The target is a DUF655 domain-containing protein from Archaea.

Target sequence: MHRSFERVYENVAYVLDYLPTGYPHDTRPLSLREPILQLVGRDYFMLLEAVPRKTFKDFKLHERVVVGRARVKVDRITRRLTYDELTSTAKTELPYAIVEIIKETEDRFVKFLNTCSLVSMRTHALELLPGIGKKTAMKILEERRRAPFKSLEDFKKRTGISNVMDILVERIVEEIKGKTRHYFFVYRPLAQR

Starting binder: SRRRRLLIERFEANLEQYRAGFANFRRHLREYGAGNVADVRAFIEALRDELRYMRRLAREIRA

In silico complex, binder last:
Amino acid sequence: MHRSFERVYENVAYVLDYLPTGYPHDTRPLSLREPILQLVGRDYFMLLEAVPRKTFKDFKLHERVVVGRARVKVDRITRRLTYDELTSTAKTELPYAIVEIIKETEDRFVKFLNTCSLVSMRTHALELLPGIGKKTAMKILEERRRAPFKSLEDFKKRTGISNVMDILVERIVEEIKGKTRHYFFVYRPLAQR
Amino acid sequence: SRRRRLLIERFEANLEQYRAGFANFRRHLREYGAGNVADVRAFIEALRDELRYMRRLAREIRA
Repeated sequence: MHRSFERVYENVAYVLDYLPTGYPHDTRPLSLREPILQLVGRDYFMLLEAVPRKTFKDFKLHERVVVGRARVKVDRITRRLTYDELTSTAKTELPYAIVEIIKETEDRFVKFLNTCSLVSMRTHALELLPGIGKKTAMKILEERRRAPFKSLEDFKKRTGISNVMDILVERIVEEIKGKTRHYFFVYRPLAQR
Repeated sequence: SRRRRLLIERFEANLEQYRAGFANFRRHLREYGAGNVADVRAFIEALRDELRYMRRLAREIRA
């Protein structure tokens, strides 16, 4: 059966794990096994399995790689992964890769903080962030009304929430795990059958 | 420091990718020309992204 192609795709991803002889449960001879990369995408936080190009054998954890049409070190993307399909190493490295993605794409997260709204009649999107209750969300909204946040550093200074990076990382990981009803950052997988 | 060393390693890995990306772009032009605008745009955007990322790393290394 053909895999459905989604209308969205990653152009850049970060390395979570590198398996130079493939998955340990693969019993085929080494000549038939391909090296495996597990990646997290920059734009949609898709977890991706990839085969590296043969000429590249030294991948660092959290290394940034091009995966779209102009890819170099990656030969091809083979499939999307669920969180549970990540190796133990990849699960450990995922929060750190997300930090690098947020650093690269800070404006996206600043825009989220400046424009997010109610998700229901009684619940604001900010309240769905880890450790942010109604009282704290109201304080954030009051600061936002006075002026848009210019950066994550500006957000920290004006709200006193010094751990905004940790909050964003934790929320993204929860979304990747499928533990949330609303998706602010992670592109949902296709419906399975 | 360890942080500076890690940043330098990331910069060097990305520089390797940038150089290879430029070579891929040249090979694409040699084989197919500039007629596929979407492909040419994708190569250029990827190279610009890599340069922007390396510029950020350089600032962090200096800080």

Every structure and every effect on binding described here is computed, not measured.

## A20F and E50N

Our first mutant pairs A20F with E50N, and the modelled interface deteriorates sharply. In the starting binder, A20 rests against the target's V72, while E50 forms a salt bridge with its R64 and touches its V66. The mutant has no reliable placement, so we can only infer the cause: phenylalanine may be too bulky, and asparagine gives up the charge.

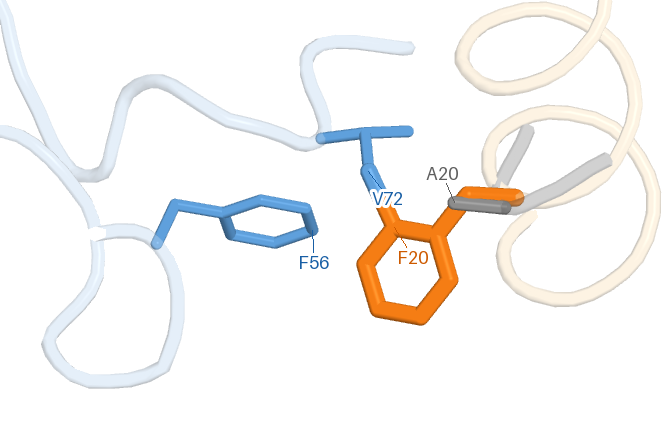
A20F near the target's F56 and V72, with the old side chain in gray, the new one in orange and target residues in blue. Here and below, any dashes link polar atoms that lie close in one sampled model; the description keeps to bonds found in a majority of the models.

## A46L and Y53E

With A46L and Y53E, the binder comes out far behind in the prediction. A46 only grazes the target's V66 and A70, and Y53 lies against its R64. No convincing complex emerges. Leucine could crowd a narrow gap, or glutamate could be a poor substitute for a broad ring beside arginine.

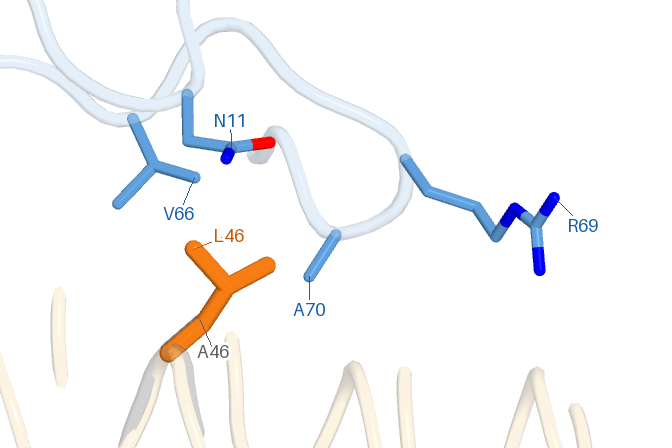
A46L, overlaid on the earlier pose, with the target's V66, R69 and A70.

## E16Y and Q17E

Next come E16Y and Q17E, and the modelled interface deteriorates. Tyrosine keeps position 16 against the target's F56 but loses the salt bridge to its K73. Q17 hydrogen-bonds to the target backbone at R64 and V66. Glutamate retains only the V66 bond, and trades packing on the target's V65 for V72. Either lost polar contact could matter.

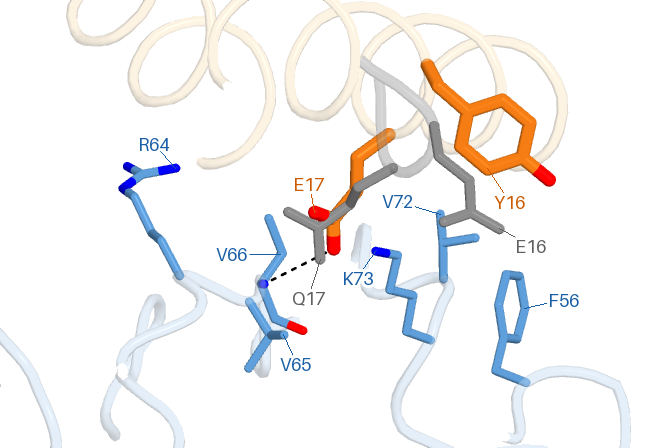
E16Y and Q17E among the target's F56, R64, V65, V66, V72 and K73.

## F43Y and E50D

Combining F43Y with E50D improves the modelled interface. Tyrosine packs against the target's A70 just as phenylalanine does. The shorter aspartate keeps the salt bridge to the target's R64 but lets go of its V66, which the binder's A46 now contacts. Meanwhile, the binder's A20 leaves the target's V72. The helix may be settling more comfortably, though we cannot credit either mutation alone. This mutant becomes the working design.

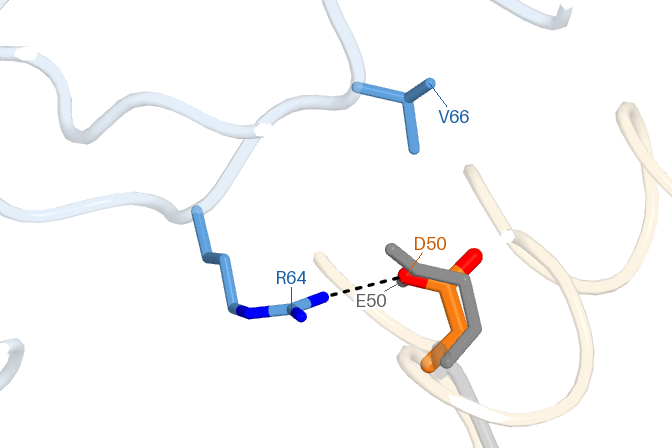
E50D beside the target's R64 and V66.

## A42V and Y53L

A42V together with Y53L falls well behind the working design in the prediction. A42 sits against the target's R69, and Y53 against its R64. The mutant cannot be placed with confidence. Branched valine suits helices less than alanine does, and leucine lacks tyrosine's flat face. Both mutants that remove Y53 fare badly, although each carries a second change.

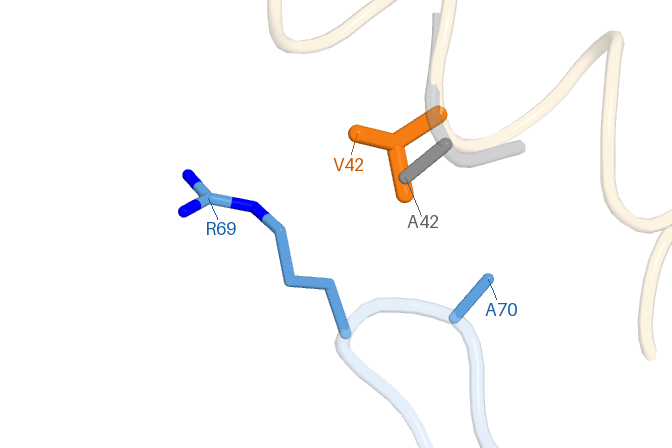
A42V, superimposed on the earlier pose, near the target's R69 and A70.

## Q17F and A38T

When we introduce Q17F and A38T, the modelled interface deteriorates severely. Q17 nestles among the target's V65, V66, V72 and K73 while hydrogen-bonding to its backbone, whereas A38 merely brushes its R69. With no trustworthy pose to inspect, suspicion falls on phenylalanine, which cannot make those bonds, but threonine may contribute.

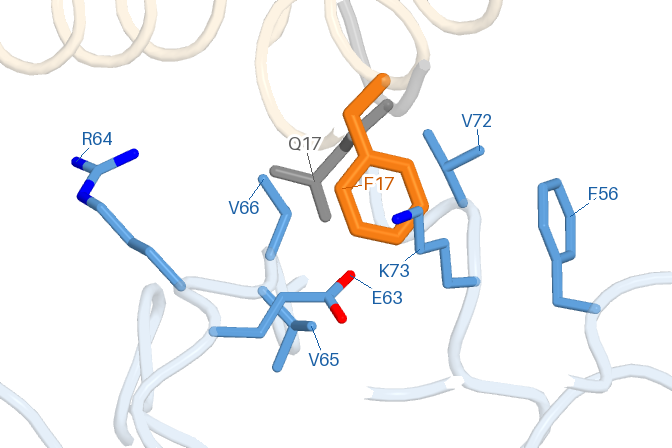
Q17F, overlaid on the earlier pose, with the target's R64, V65, V66, V72 and K73.

## D49Y

D49Y, on its own, puts the binder far behind in the prediction. Aspartate forms a salt bridge with the target's R42, and with tyrosine the binding arrangement becomes uncertain. This single mutation shows that the position is sensitive, presumably to the lost charge, the added bulk or both.

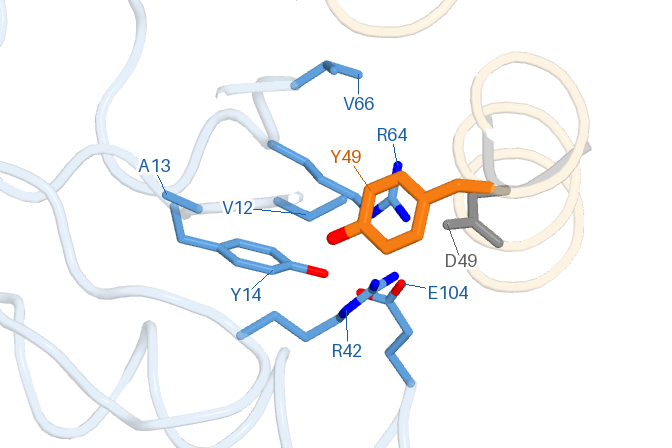
D49Y, set onto the earlier pose, near the target's Y14, R42 and R64.

## R10L and R62A

The mutant carrying R10L and R62A comes out ahead in the prediction. R10 hydrogen-bonds and packs with the target's H62, and forms a salt bridge with its E100. Leucine exchanges all that for packing against the target's E63. Binder position 62 makes no lasting contact as either residue. The contacts do not readily explain the gain, though leucine may be easier to bury than a charged side chain. Both mutations join the working design.

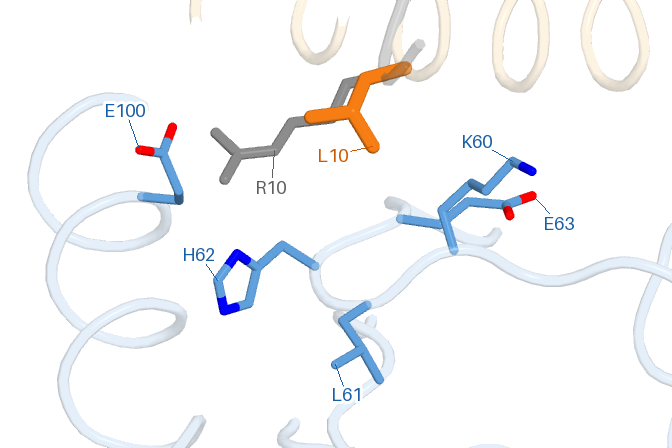
R10L with the target's H62, E63 and E100.

## Q17I and G21I

Now take Q17I and G21I: the modelled interface deteriorates drastically. In the working design, Q17 bonds to the target backbone at V66, and G21 scarcely reaches the target's V72. The mutant finds no dependable pose. Isoleucine cannot supply that hydrogen bond, and at position 21 it adds bulk where there may be little room.

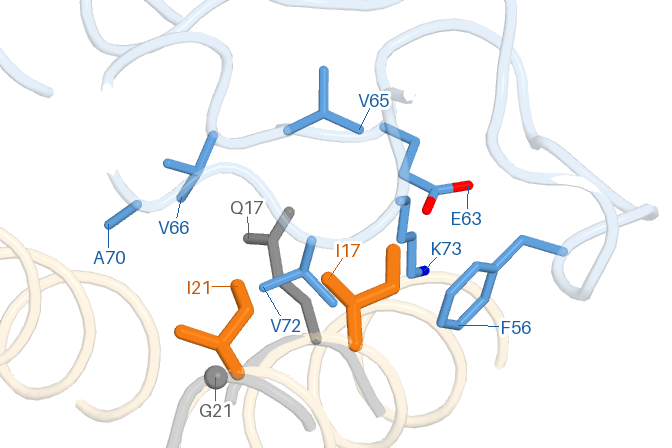
Q17I and G21I, superimposed on the earlier pose, near the target's V65, V66, V72 and K73.

## E9D and E60Q

The prediction places E9D with E60Q a long way behind. Both are conservative mutations at the margins, where E9 just skims the target's K60 and E60 its K103. Yet the complex is no longer confidently modelled, and such faint contacts do not explain why.

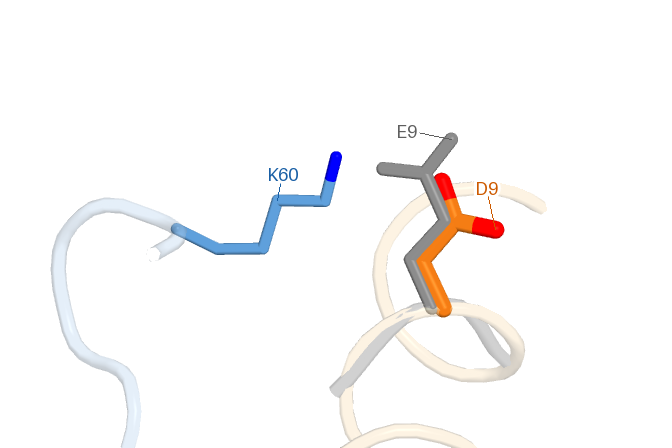
E9D, overlaid on the earlier pose, beside the target's K60.

## E9M

With E9M alone, the modelled interface is essentially unchanged. Methionine packs against the target's K60, which glutamate hardly reaches, but an extra contact need not bring a predicted benefit. The working design keeps E9.

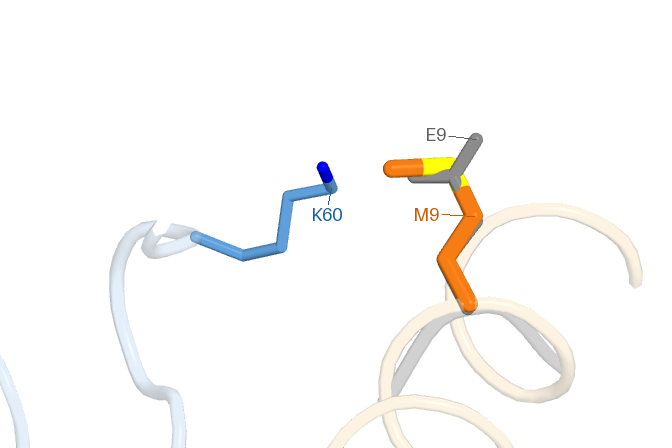
E9M next to the target's K60.

## D39M

For D39M, the modelled interface improves. Aspartate's salt bridge with the target's R69 gives way to methionine packing against that same loop residue, and the binder's A42 loses its contact there. Arginine offers a hydrocarbon stem as well as a charged tip, and covering it may be worth more than a salt bridge competing with water. M39 is carried forward.

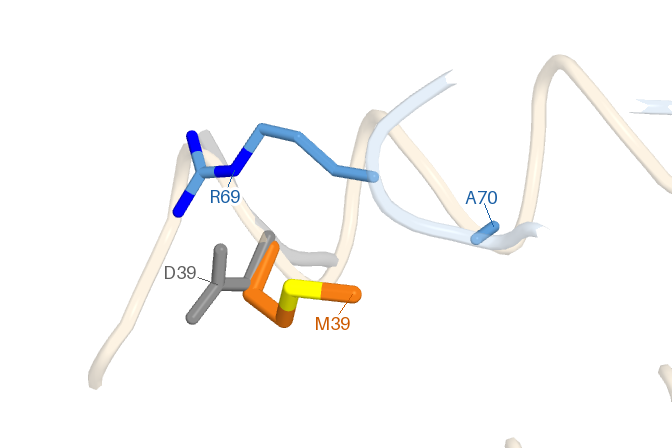
D39M with the target's R69 and A70.

## R56F

R56F leaves the binder far behind in the prediction. Arginine forms a salt bridge with the target's E100 and packs against its K103, despite their like charges. Phenylalanine packs against the target's K103 and E104. Elsewhere, the binder's D49 gains a salt bridge to the target's R64, and Y53 reaches the target's Y14 and E104. These additions apparently cannot make up for losing the link to E100.

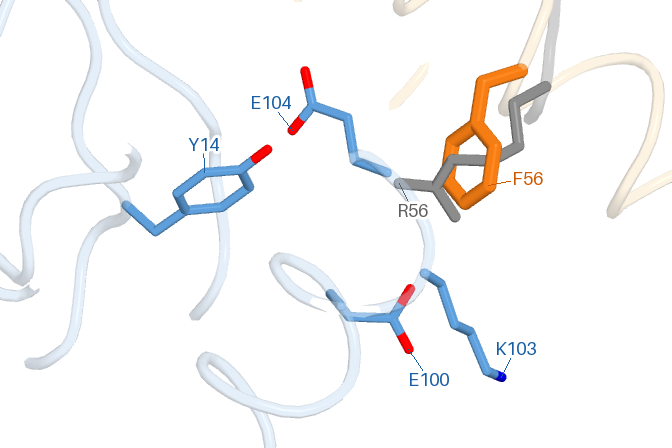
R56F among the target's Y14, E100, K103 and E104.

## L10R and R56Y

Pair L10R with R56Y, and the modelled interface deteriorates. The restored R10 leaves the target's E63 and again engages its H62 and E100. Y56 loses the salt bridge and makes only glancing contact with the target's K103. The setback is smaller than with R56F, perhaps because R10 now pairs with E100, although tyrosine itself could make the difference.

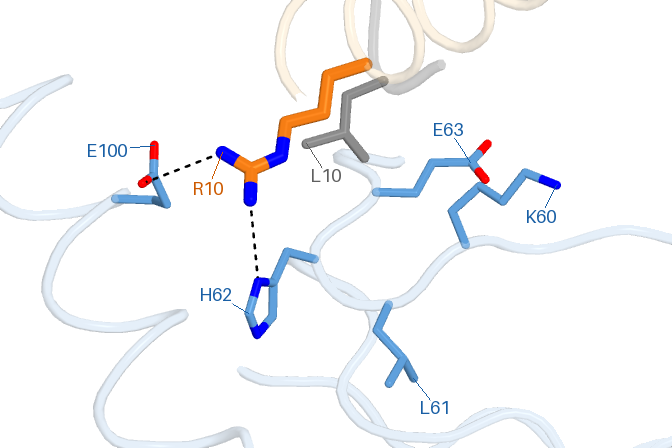
L10R near the target's H62, E63 and E100.

## D50Q and R56A

D50Q and R56A together come out far behind in the prediction. Neither new residue holds a stable contact, so the salt bridges to the target's R64 and E100 both disappear. The binder shifts: A13 loses its backbone hydrogen bond to the target's K73, E16 stops packing there, and A46 leaves the target's V66. The two charge pairs plausibly help hold the binder in register.

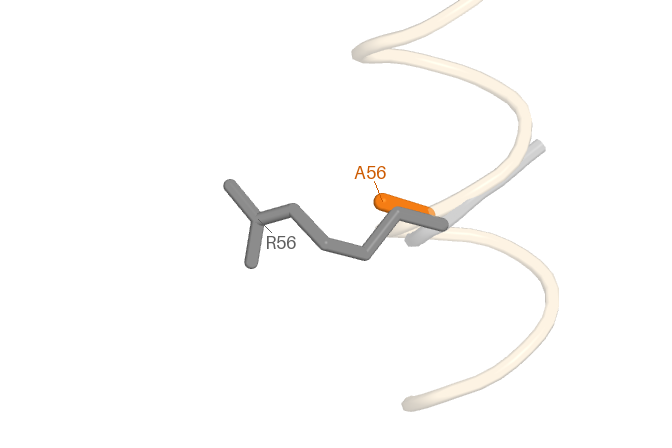
R56A, with the old binder overlaid on the new pose and no target residue near enough to show.

## What the target wants

The best design carries R10L, D39M, F43Y, E50D and R62A. Its interface is confidently modelled, and it comes out far ahead of the starting binder in the prediction.

Final binder: SRRRRLLIELFEANLEQYRAGFANFRRHLREYGAGNVAMVRAYIEALRDDLRYMRRLAREIAA

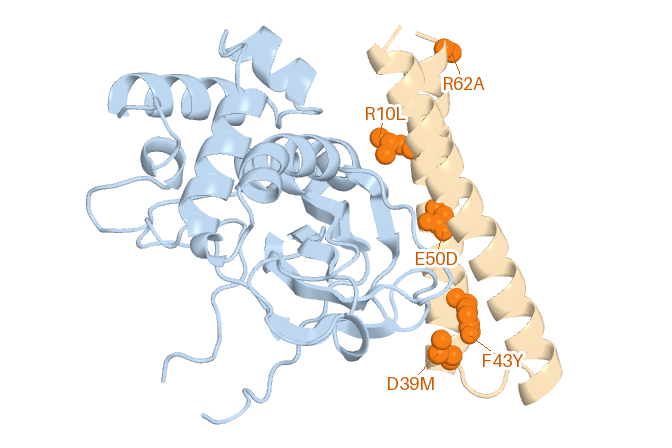
The final complex, with the target in pale blue, the binder in pale orange and side chains that differ from the start as orange spheres.

On the binder's second helix, the predictions favor acids at 49 and 50, facing the target's R42 and R64, and arginine at 56, facing its E100. Single mutations support D49 and R56 most directly. They also support methionine over aspartate at 39, against the target's R69. Tyrosines at 43 and 53 cover the target's A70 and R64, though neither is tested alone.

On the first helix, the predictions favor keeping Q17, which fits among the target's valines and bonds to its backbone, along with A13 and E16 beside its K73. Leucine at 10, against the target's E63, is favored in combination with R62A.

They argue against aromatic replacements at 49 or 56 and, more tentatively because the mutations come in pairs, against replacing Q17 or Y53 or enlarging the small residues at 20, 21, 42 and 46. Extra packing can pay beside the target's R69, but the predictions favor preserving the salt bridges to its R42, R64 and E100.